Mutations at the interface between a nanobody and a DUF86 domain-containing protein

The nanobody covered a largely helical surface of a DUF86 domain-containing protein from Nitrobacteraceae, where hydrophobic side chains lay among polar and charged ones. Every structure described here was predicted, and every statement about binding was inferred from those structures without measurement.

Target sequence: MPGRDRHCRTARSGRCRPHPDGSCAVAVSRRSVLDWLNDIIAWGERLEGHLAGVSYEGFLNDPKTQDAAAKCAEAIGVAANELAKLDPTLEARFPELQLGLAYRARNKLSHGYYMVEQQIVWTTVTISIPQTVAAARRAKYLF

Starting nanobody sequence: QVQLVESGGGLVQPGRSLRLSCAASGYISSNSLMAWYRQAPGKQRELVASIISAGRTFYADSVKGRFTISRDNGKNTVYLQMNSLKPEDTAVYYCNVIFHDYWGQGTQVTVSS

In silico complex, binder last:
Amino acid sequence: MPGRDRHCRTARSGRCRPHPDGSCAVAVSRRSVLDWLNDIIAWGERLEGHLAGVSYEGFLNDPKTQDAAAKCAEAIGVAANELAKLDPTLEARFPELQLGLAYRARNKLSHGYYMVEQQIVWTTVTISIPQTVAAARRAKYLF
Amino acid sequence: QVQLVESGGGLVQPGRSLRLSCAASGYISSNSLMAWYRQAPGKQRELVASIISAGRTFYADSVKGRFTISRDNGKNTVYLQMNSLKPEDTAVYYCNVIFHDYWGQGTQVTVSS
């Protein structure tokens, strides 16, 4: 509409998607808090699938599952860092998000994966990440 | 900047119990991932148990059912209750905040007849 959301405010990226009425929707160049929360949840659910039926001993002897779990944890850590930058108050309201911890995990996994003990990956993805995902689900209800 | 001090180790007979304590000086988030590791002579350090909050814990299979990790965030302290101790539990026990590089001196646990 030329009502545009009436005032198509500050389309800084300049990318617009046309509406059927000729108005333009601004292409989102920046992700919202909700988008990052949904990413955490989606990667967490994928991780859950990779770990289904996997024992600790099985994990320690299975490089494919190790790599898949590490990738999911890494992606969650990226989203956690973006969340912390976008809404610095969110972790105080939902302390079980553990955004800093998830980002530290990502940094270790990105820069030295082969030096990270798989026992540490296991406890991260079975203890820490599920708490973060559950907290992300709760935080999502505020949006 | 955080110092971790382990205590409560000792020499005990098989089947007995010990309770290890890990006191932290400085701030540690109540939701940090805390862990106990152990290292026997000539072996690599191994993760024994971890805890992130009151409801989520992990135990290595060799200690599951015998050891209990807990934390008291008001005292900035993590505990390891070790029951039904076996000679194979003999090691230096360390606590650590996962993904932090601070390690204490550890506390020796020796299980021997």

Residues were numbered sequentially along each chain, without an antibody scheme. In the starting model, the nanobody's CDR1 lay against target P95, E96 and Q98, its CDR2 covered the area around target I127 and Q131, and its CDR3 reached target R104, K108 and I120. Each trial was made from and compared with the baseline, the best design up to that point.

Trial 1, S29→N/L33→P/I98→L, ranked far lower than the starting design. In CDR1, S29 had only grazed target Q98 and L33 had sat loosely near target L101 and I127, while I98 in CDR3 had rested on target I120. The variant could not be placed reliably on the target. Proline may have distorted the backbone at position 33, but its effect was not isolated.

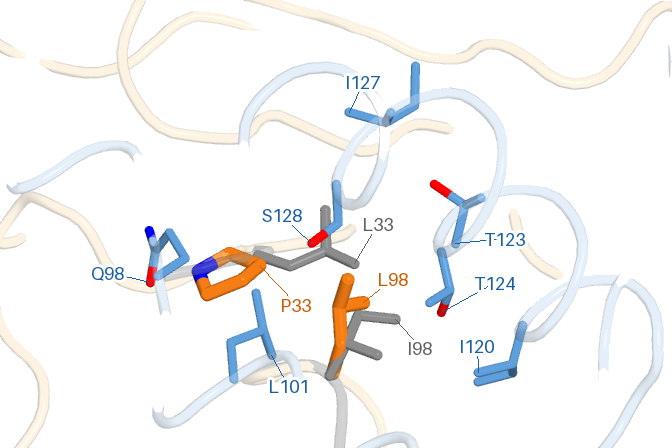
L33→P and I98→L, laid onto the earlier pose near target L101, I120 and I127, with old side chains gray, new ones orange and target residues blue. Here and below, any dashes link polar atoms that lie close in one sampled model; the discussion ignores those that don't recur across predictions.

In trial 2, N31→Q/I52→Q/F58→I sharply decreased predicted affinity. N31 in CDR1 had touched target P95, E96 and Q98. In CDR2, I52 had lain against target Q98, I127, S128 and Q131, and F58 against target Y56, W122 and I127. Adding polarity and removing a ring may have weakened this packing, although no dependable pose was available to show it.

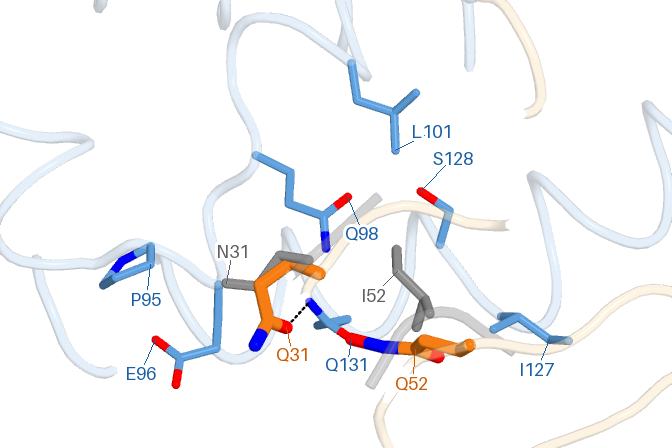
N31→Q and I52→Q beside target P95, E96, Q98, I127 and Q131.

Trial 3 introduced L33→T/R56→K/F58→S and came out far behind in the prediction. R56 in CDR2 had stretched along target I127, P130 and Q131. Lysine kept its charge, whereas the other mutations replaced hydrophobic side chains near target I127 with small polar ones. The binding mode became uncertain, leaving the new contacts unknown.

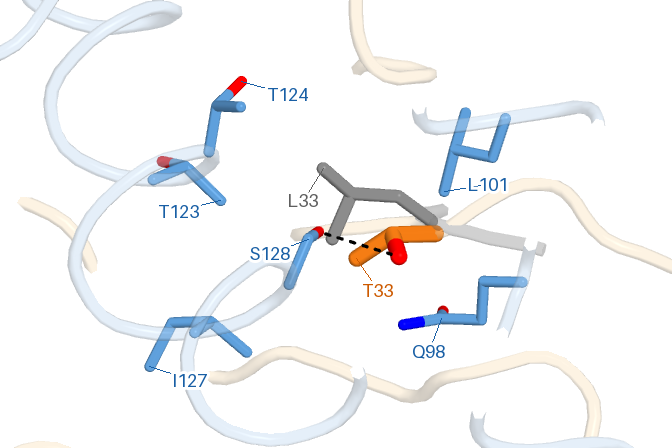
L33→T among target L101, T123, T124, I127 and S128.

The pair in trial 4, L33→F/F99→M, was predicted to be very harmful. F99 in CDR3 had nestled against target A105, K108, I120 and T124. A flexible methionine may have filled that site poorly, or the larger ring at binder position 33 may have crowded the interface. Without a trustworthy pose, the two explanations could not be separated.

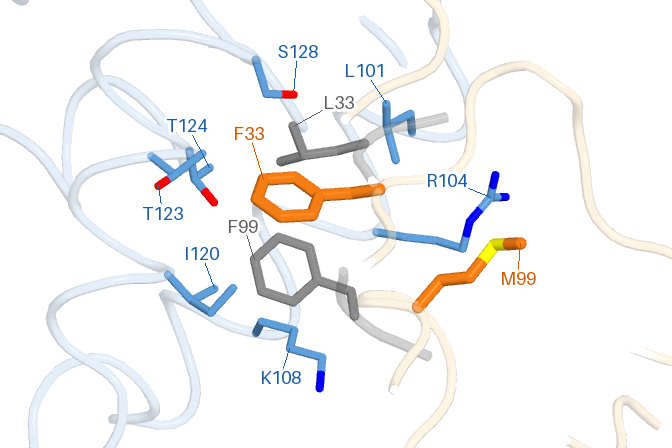
F99→M and L33→F with target L101, K108, I120 and T124.

Trial 5 made the single mutation F58→L, which ranked far lower. Leucine still reached target I127 but lost target Y56 and W122. Binder L47 also lost its packing against target T123, and binder S50 its hydrogen bond to the same residue. In this pose, the phenyl ring apparently bridged to the target's aromatic residues and steadied the neighboring contacts.

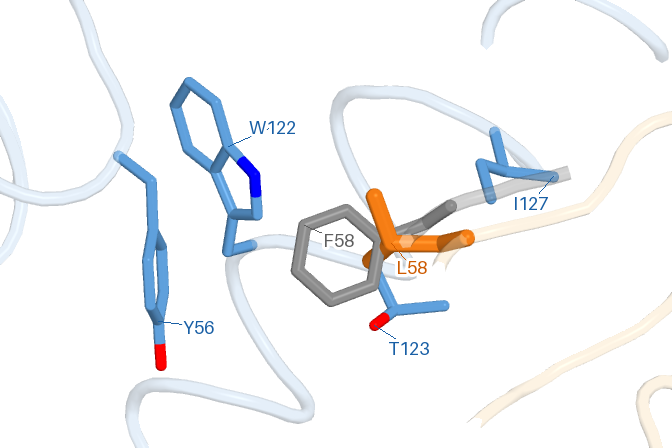
F58→L next to target Y56, W122, T123 and I127.

With S53→Y/F58→I/D101→M, the design in trial 6 was expected to be a much weaker binder. S53 in CDR2 had formed a hydrogen bond with target Q131, and D101 in CDR3 a salt bridge with target K108. The mutations enlarged the former, neutralized the latter and again removed the ring of binder F58. No reliable complex emerged to show which mattered most.

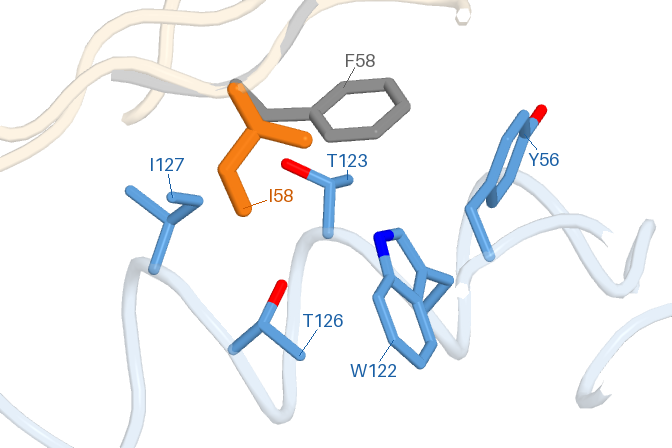
F58→I, laid onto the earlier pose beside target Y56, W122 and I127.

Trial 7 combined L33→D/T57→S/F99→L, and predicted affinity decreased steeply. T57 in CDR2 had made only a glancing contact with target I127. Aspartate put a charge where binder L33 had faced uncharged target residues, and leucine removed the ring that had met target A105 and I120. Either could have been costly, but the variant's placement was too uncertain to tell.

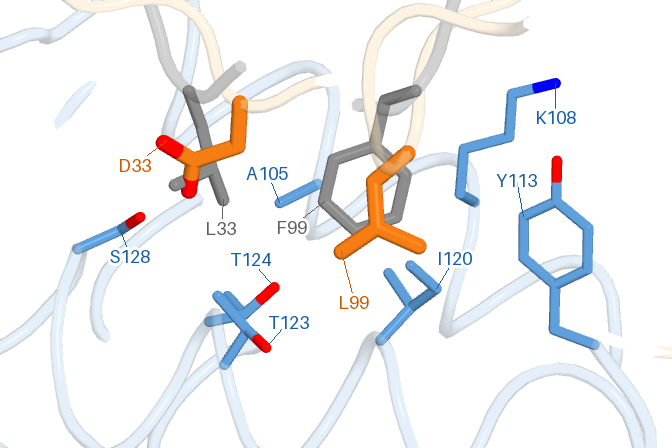
F99→L and L33→D near target A105, K108, I120 and T124.

In trial 8, H100→E came out ahead in the prediction. This CDR3 histidine had leaned against target R104, and glutamate preserved that packing while adding a salt bridge. Pairing a carboxylate with the positively charged arginine probably explained the gain. H100→E was carried forward, and this variant replaced the starting design as the baseline.

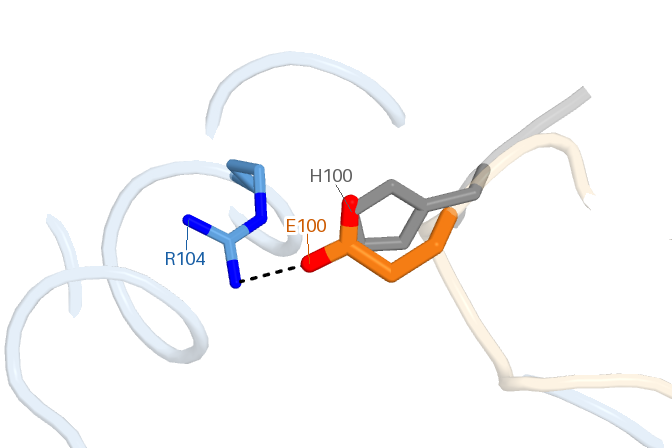
H100→E beside target R104.

Trial 9, N31→S/I98→E/F99→H, ranked far below the new baseline. Binder S31 kept contact with target Q98 but lost target E96. Binder E98 hydrogen-bonded to target T123, which isoleucine had only brushed, while binder S50 lost its bond there. Binder H99 gained a hydrogen bond to target T124 but gave up packing against target K108 and I120. The new polar contacts seemed a poor exchange for hydrophobic coverage.

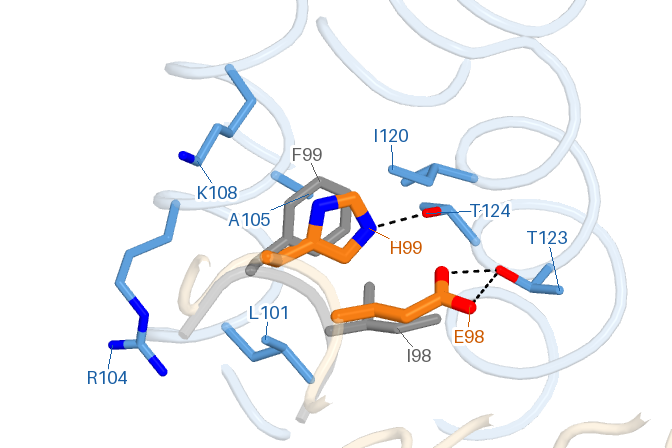
F99→H and I98→E among target A105, K108, I120, T123 and T124.

The CDR1 mutations of trial 10, S29→P/N31→Q, were predicted to be helpful. Binder position 29 traded a hydrogen bond with target Q98 for proline packing against target R104. Position 31 stayed on target Q98, exchanged target E96 for P95 and formed a backbone hydrogen bond to target R104. Closer engagement of that arginine may have helped, although neither mutation was tested alone. Both entered the baseline.

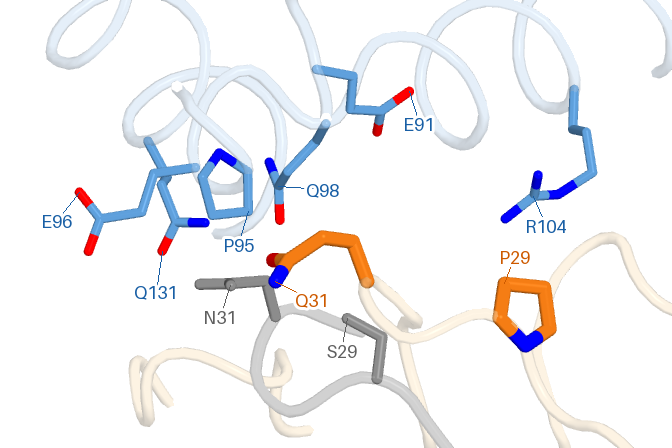
N31→Q and S29→P with target P95, E96, Q98 and R104.

Trial 11 introduced I52→F/F58→H/D101→S, and predicted affinity increased. Binder F52 added target Q98 and L101 to isoleucine's contacts with target I127, S128 and Q131. Binder H58 kept only target I127, losing target Y56 and W122, and binder S101 had no steady partner where aspartate had by now only skimmed target K108. The pose shifted: binder Q31 left target P95 and gained hydrogen bonds to target E91 and the backbone of target L99 and G100, while framework L47 left target Q119. The rearrangement may have offset the loss of the aromatic packing. All three mutations were carried forward.

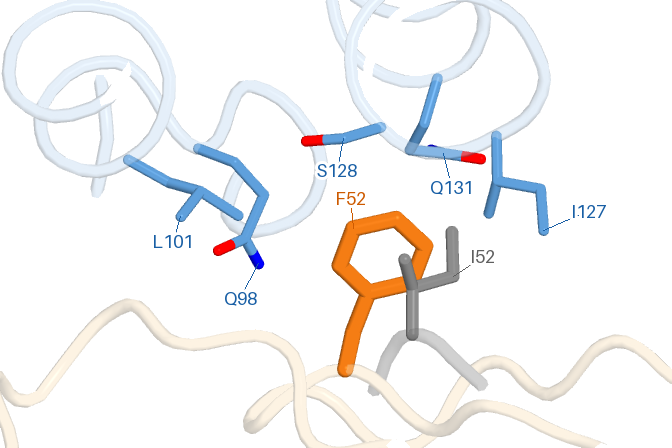
I52→F among target Q98, L101, I127, S128 and Q131.

In trial 12, F52→W ranked lower. Tryptophan retained most of phenylalanine's partners but lost target L101. Salt bridges from binder R45 to target E117 and from binder R56 to target E96 also disappeared, although R56 was no longer near the like charge of target R138. The bulkier ring may have disturbed the fit beyond its own site.

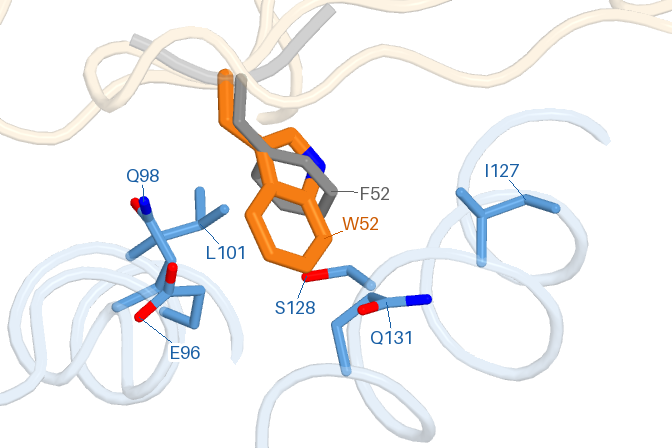
F52→W near target E96, Q98, L101, I127 and Q131.

Trial 13, R56→N/H58→F/I98→Y, came out far behind in the prediction. Asparagine lost arginine's salt bridge to target E96 and hydrogen bond to target Q131, and the restored binder F58 reached only target I127. Binder Y98 left target I120 for target L101, A105, T124 and S128, while framework Y37 also lost target I120. The added tyrosine contacts apparently did not compensate for these losses.

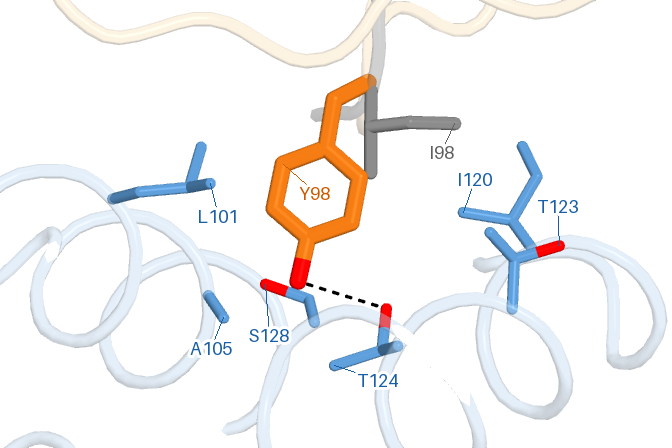
I98→Y with target L101, A105, I120, T124 and S128.

The combination in trial 14, F52→Y/S53→G/E100→D, was predicted to be strongly harmful. It added a hydroxyl to the ring lying on target L101 and I127, loosened the CDR2 backbone at a serine that scarcely met target Q98, and shortened the acid paired with target R104. These modest changes left no credible pose, so contacts could not explain the result.

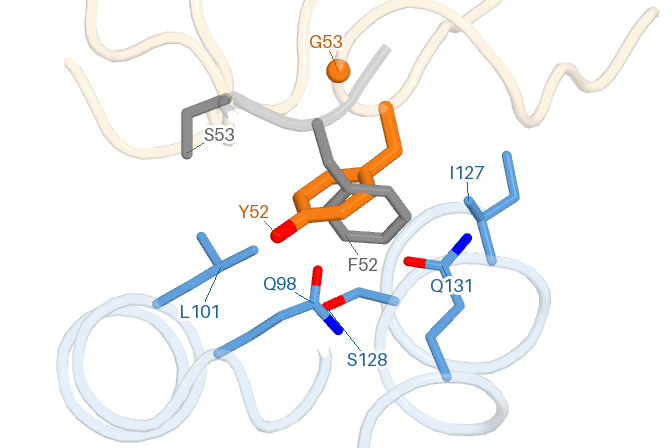
F52→Y and S53→G beside target Q98, L101, I127 and Q131.

Trial 15 tested F52→N, which was predicted to be harmless, ranking about level with the baseline. Asparagine made only faint contact with target Q98 and Q131 in place of the ring's broad packing, and binder R56 lost its hydrogen bond to target Q131. The contacts did not explain this tolerance, which suggested that the ring was dispensable in this pose. The baseline retained F52.

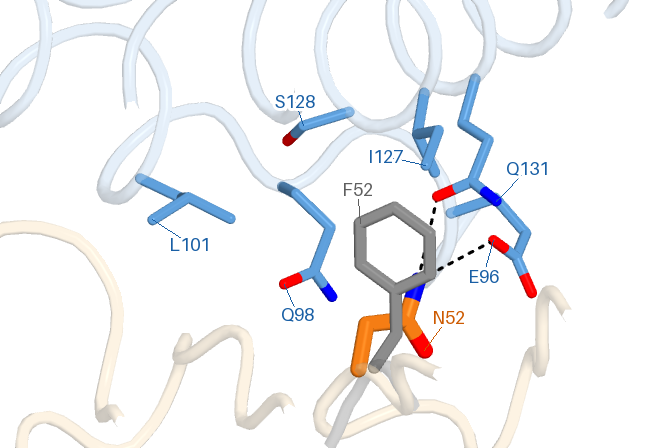
F52→N near target Q98, L101, I127, S128 and Q131.

With L33→F/F52→L/F99→Y, trial 16 was expected to give a much weaker binder. Binder F33 packed against target L101, T123, I127 and S128, where leucine had been loose, while L52 kept only target Q98 and Q131. Binder Y99 gained target L101 but lost target K108, V116 and I120, and framework Y37 lost target I120 too. Since position 52 had tolerated reduced packing, the other two mutations were the likelier causes.

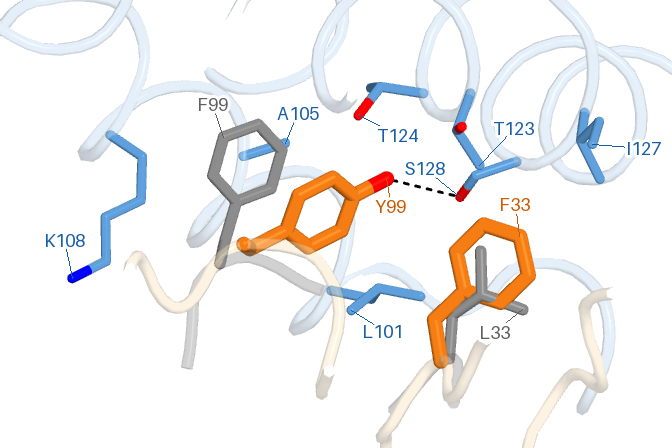
F99→Y and L33→F among target L101, A105, K108, T124 and I127.

In trial 17, R56→Y/I98→N decreased predicted affinity. The tyrosine lay against target E96 without arginine's salt bridge, and the asparagine left target I120, only brushing target L101 and R104. Binder F99 gained those two residues but lost target V116, and the salt bridge between binder E100 and target R104 broke. Lost charge pairing and lost hydrophobic contact may both have contributed.

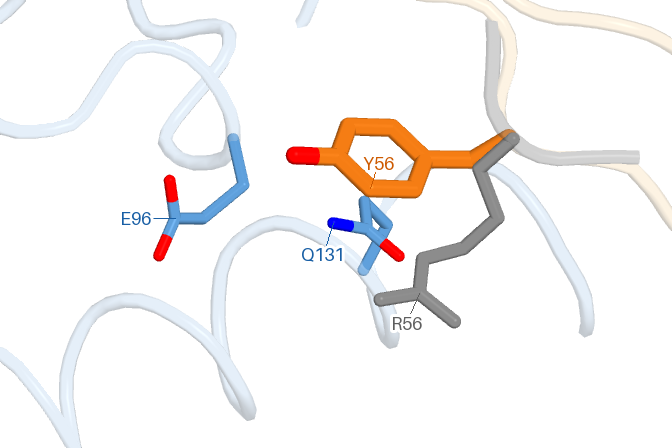
R56→Y beside target E96 and Q131.

Trial 18, P29→D/Q31→S/H58→W, ranked far lower. Binder D29 replaced proline's packing with a salt bridge to target R104. Binder S31 also bonded to that arginine but lacked glutamine's hydrogen bonds to target E91, L99 and G100, while W58 added target T123. The pose shifted, returning framework L47 to target Q119 and breaking the bonds from framework Y37 and Q44 to target T123 and Q119, respectively. The extra bonds to target R104 apparently could not replace this wider network.

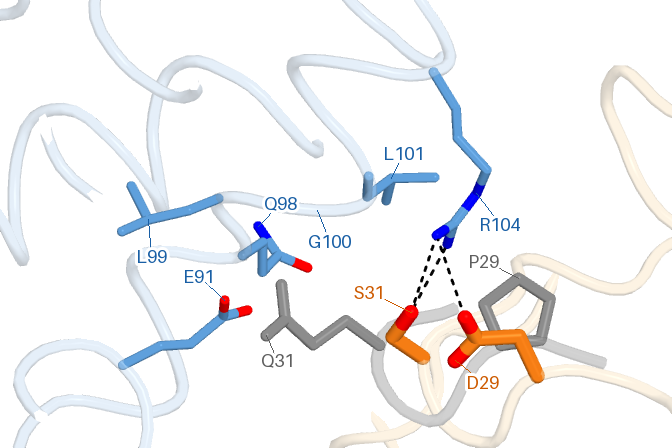
Q31→S and P29→D with target E91, L99, G100 and R104.

The best design overall was that of trial 11, which carried S29→P/N31→Q/I52→F/F58→H/H100→E/D101→S. It ranked far higher than the starting nanobody, and its interface was predicted with confidence.

Final nanobody sequence: QVQLVESGGGLVQPGRSLRLSCAASGYIPSQSLMAWYRQAPGKQRELVASIFSAGRTHYADSVKGRFTISRDNGKNTVYLQMNSLKPEDTAVYYCNVIFESYWGQGTQVTVSS

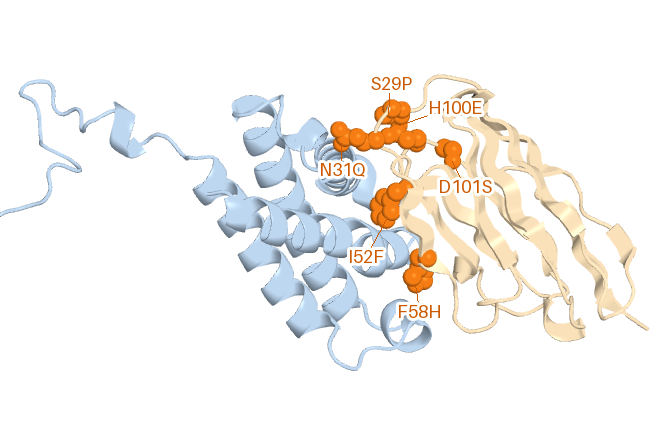
The whole final complex, with the target pale blue, the binder pale orange and side chains that differ from the start as orange spheres.

Taken together, the predictions favored a binder with hydrophobic CDR3 side chains over target I120 and polar partners around them. Binder I98 and F99 supplied the packing, and an acid at binder position 100, glutamate facing target R104, gave the only gain traced to a single mutation. In CDR1, proline at 29 and glutamine at 31 were favored as a pair, engaging target R104 and, in the final pose, target E91 and the backbone of target L99 and G100. Binder R56 offered a positive charge to target E96. The framework also took part, with binder Y37 on target I120 and T123, and binder R45 and W103 on target E117.

The preferences in CDR2 depended on context. Binder position 58 favored phenylalanine over leucine in the starting pose, yet held histidine in the shifted one, and position 52 accepted phenylalanine or asparagine more readily than tryptophan. Every variant that replaced binder L33, R56, I98 or F99 ranked lower, although always with other mutations present. The predictions therefore argued for keeping those residues, and against trading packing around target I120 for additional hydrogen bonds.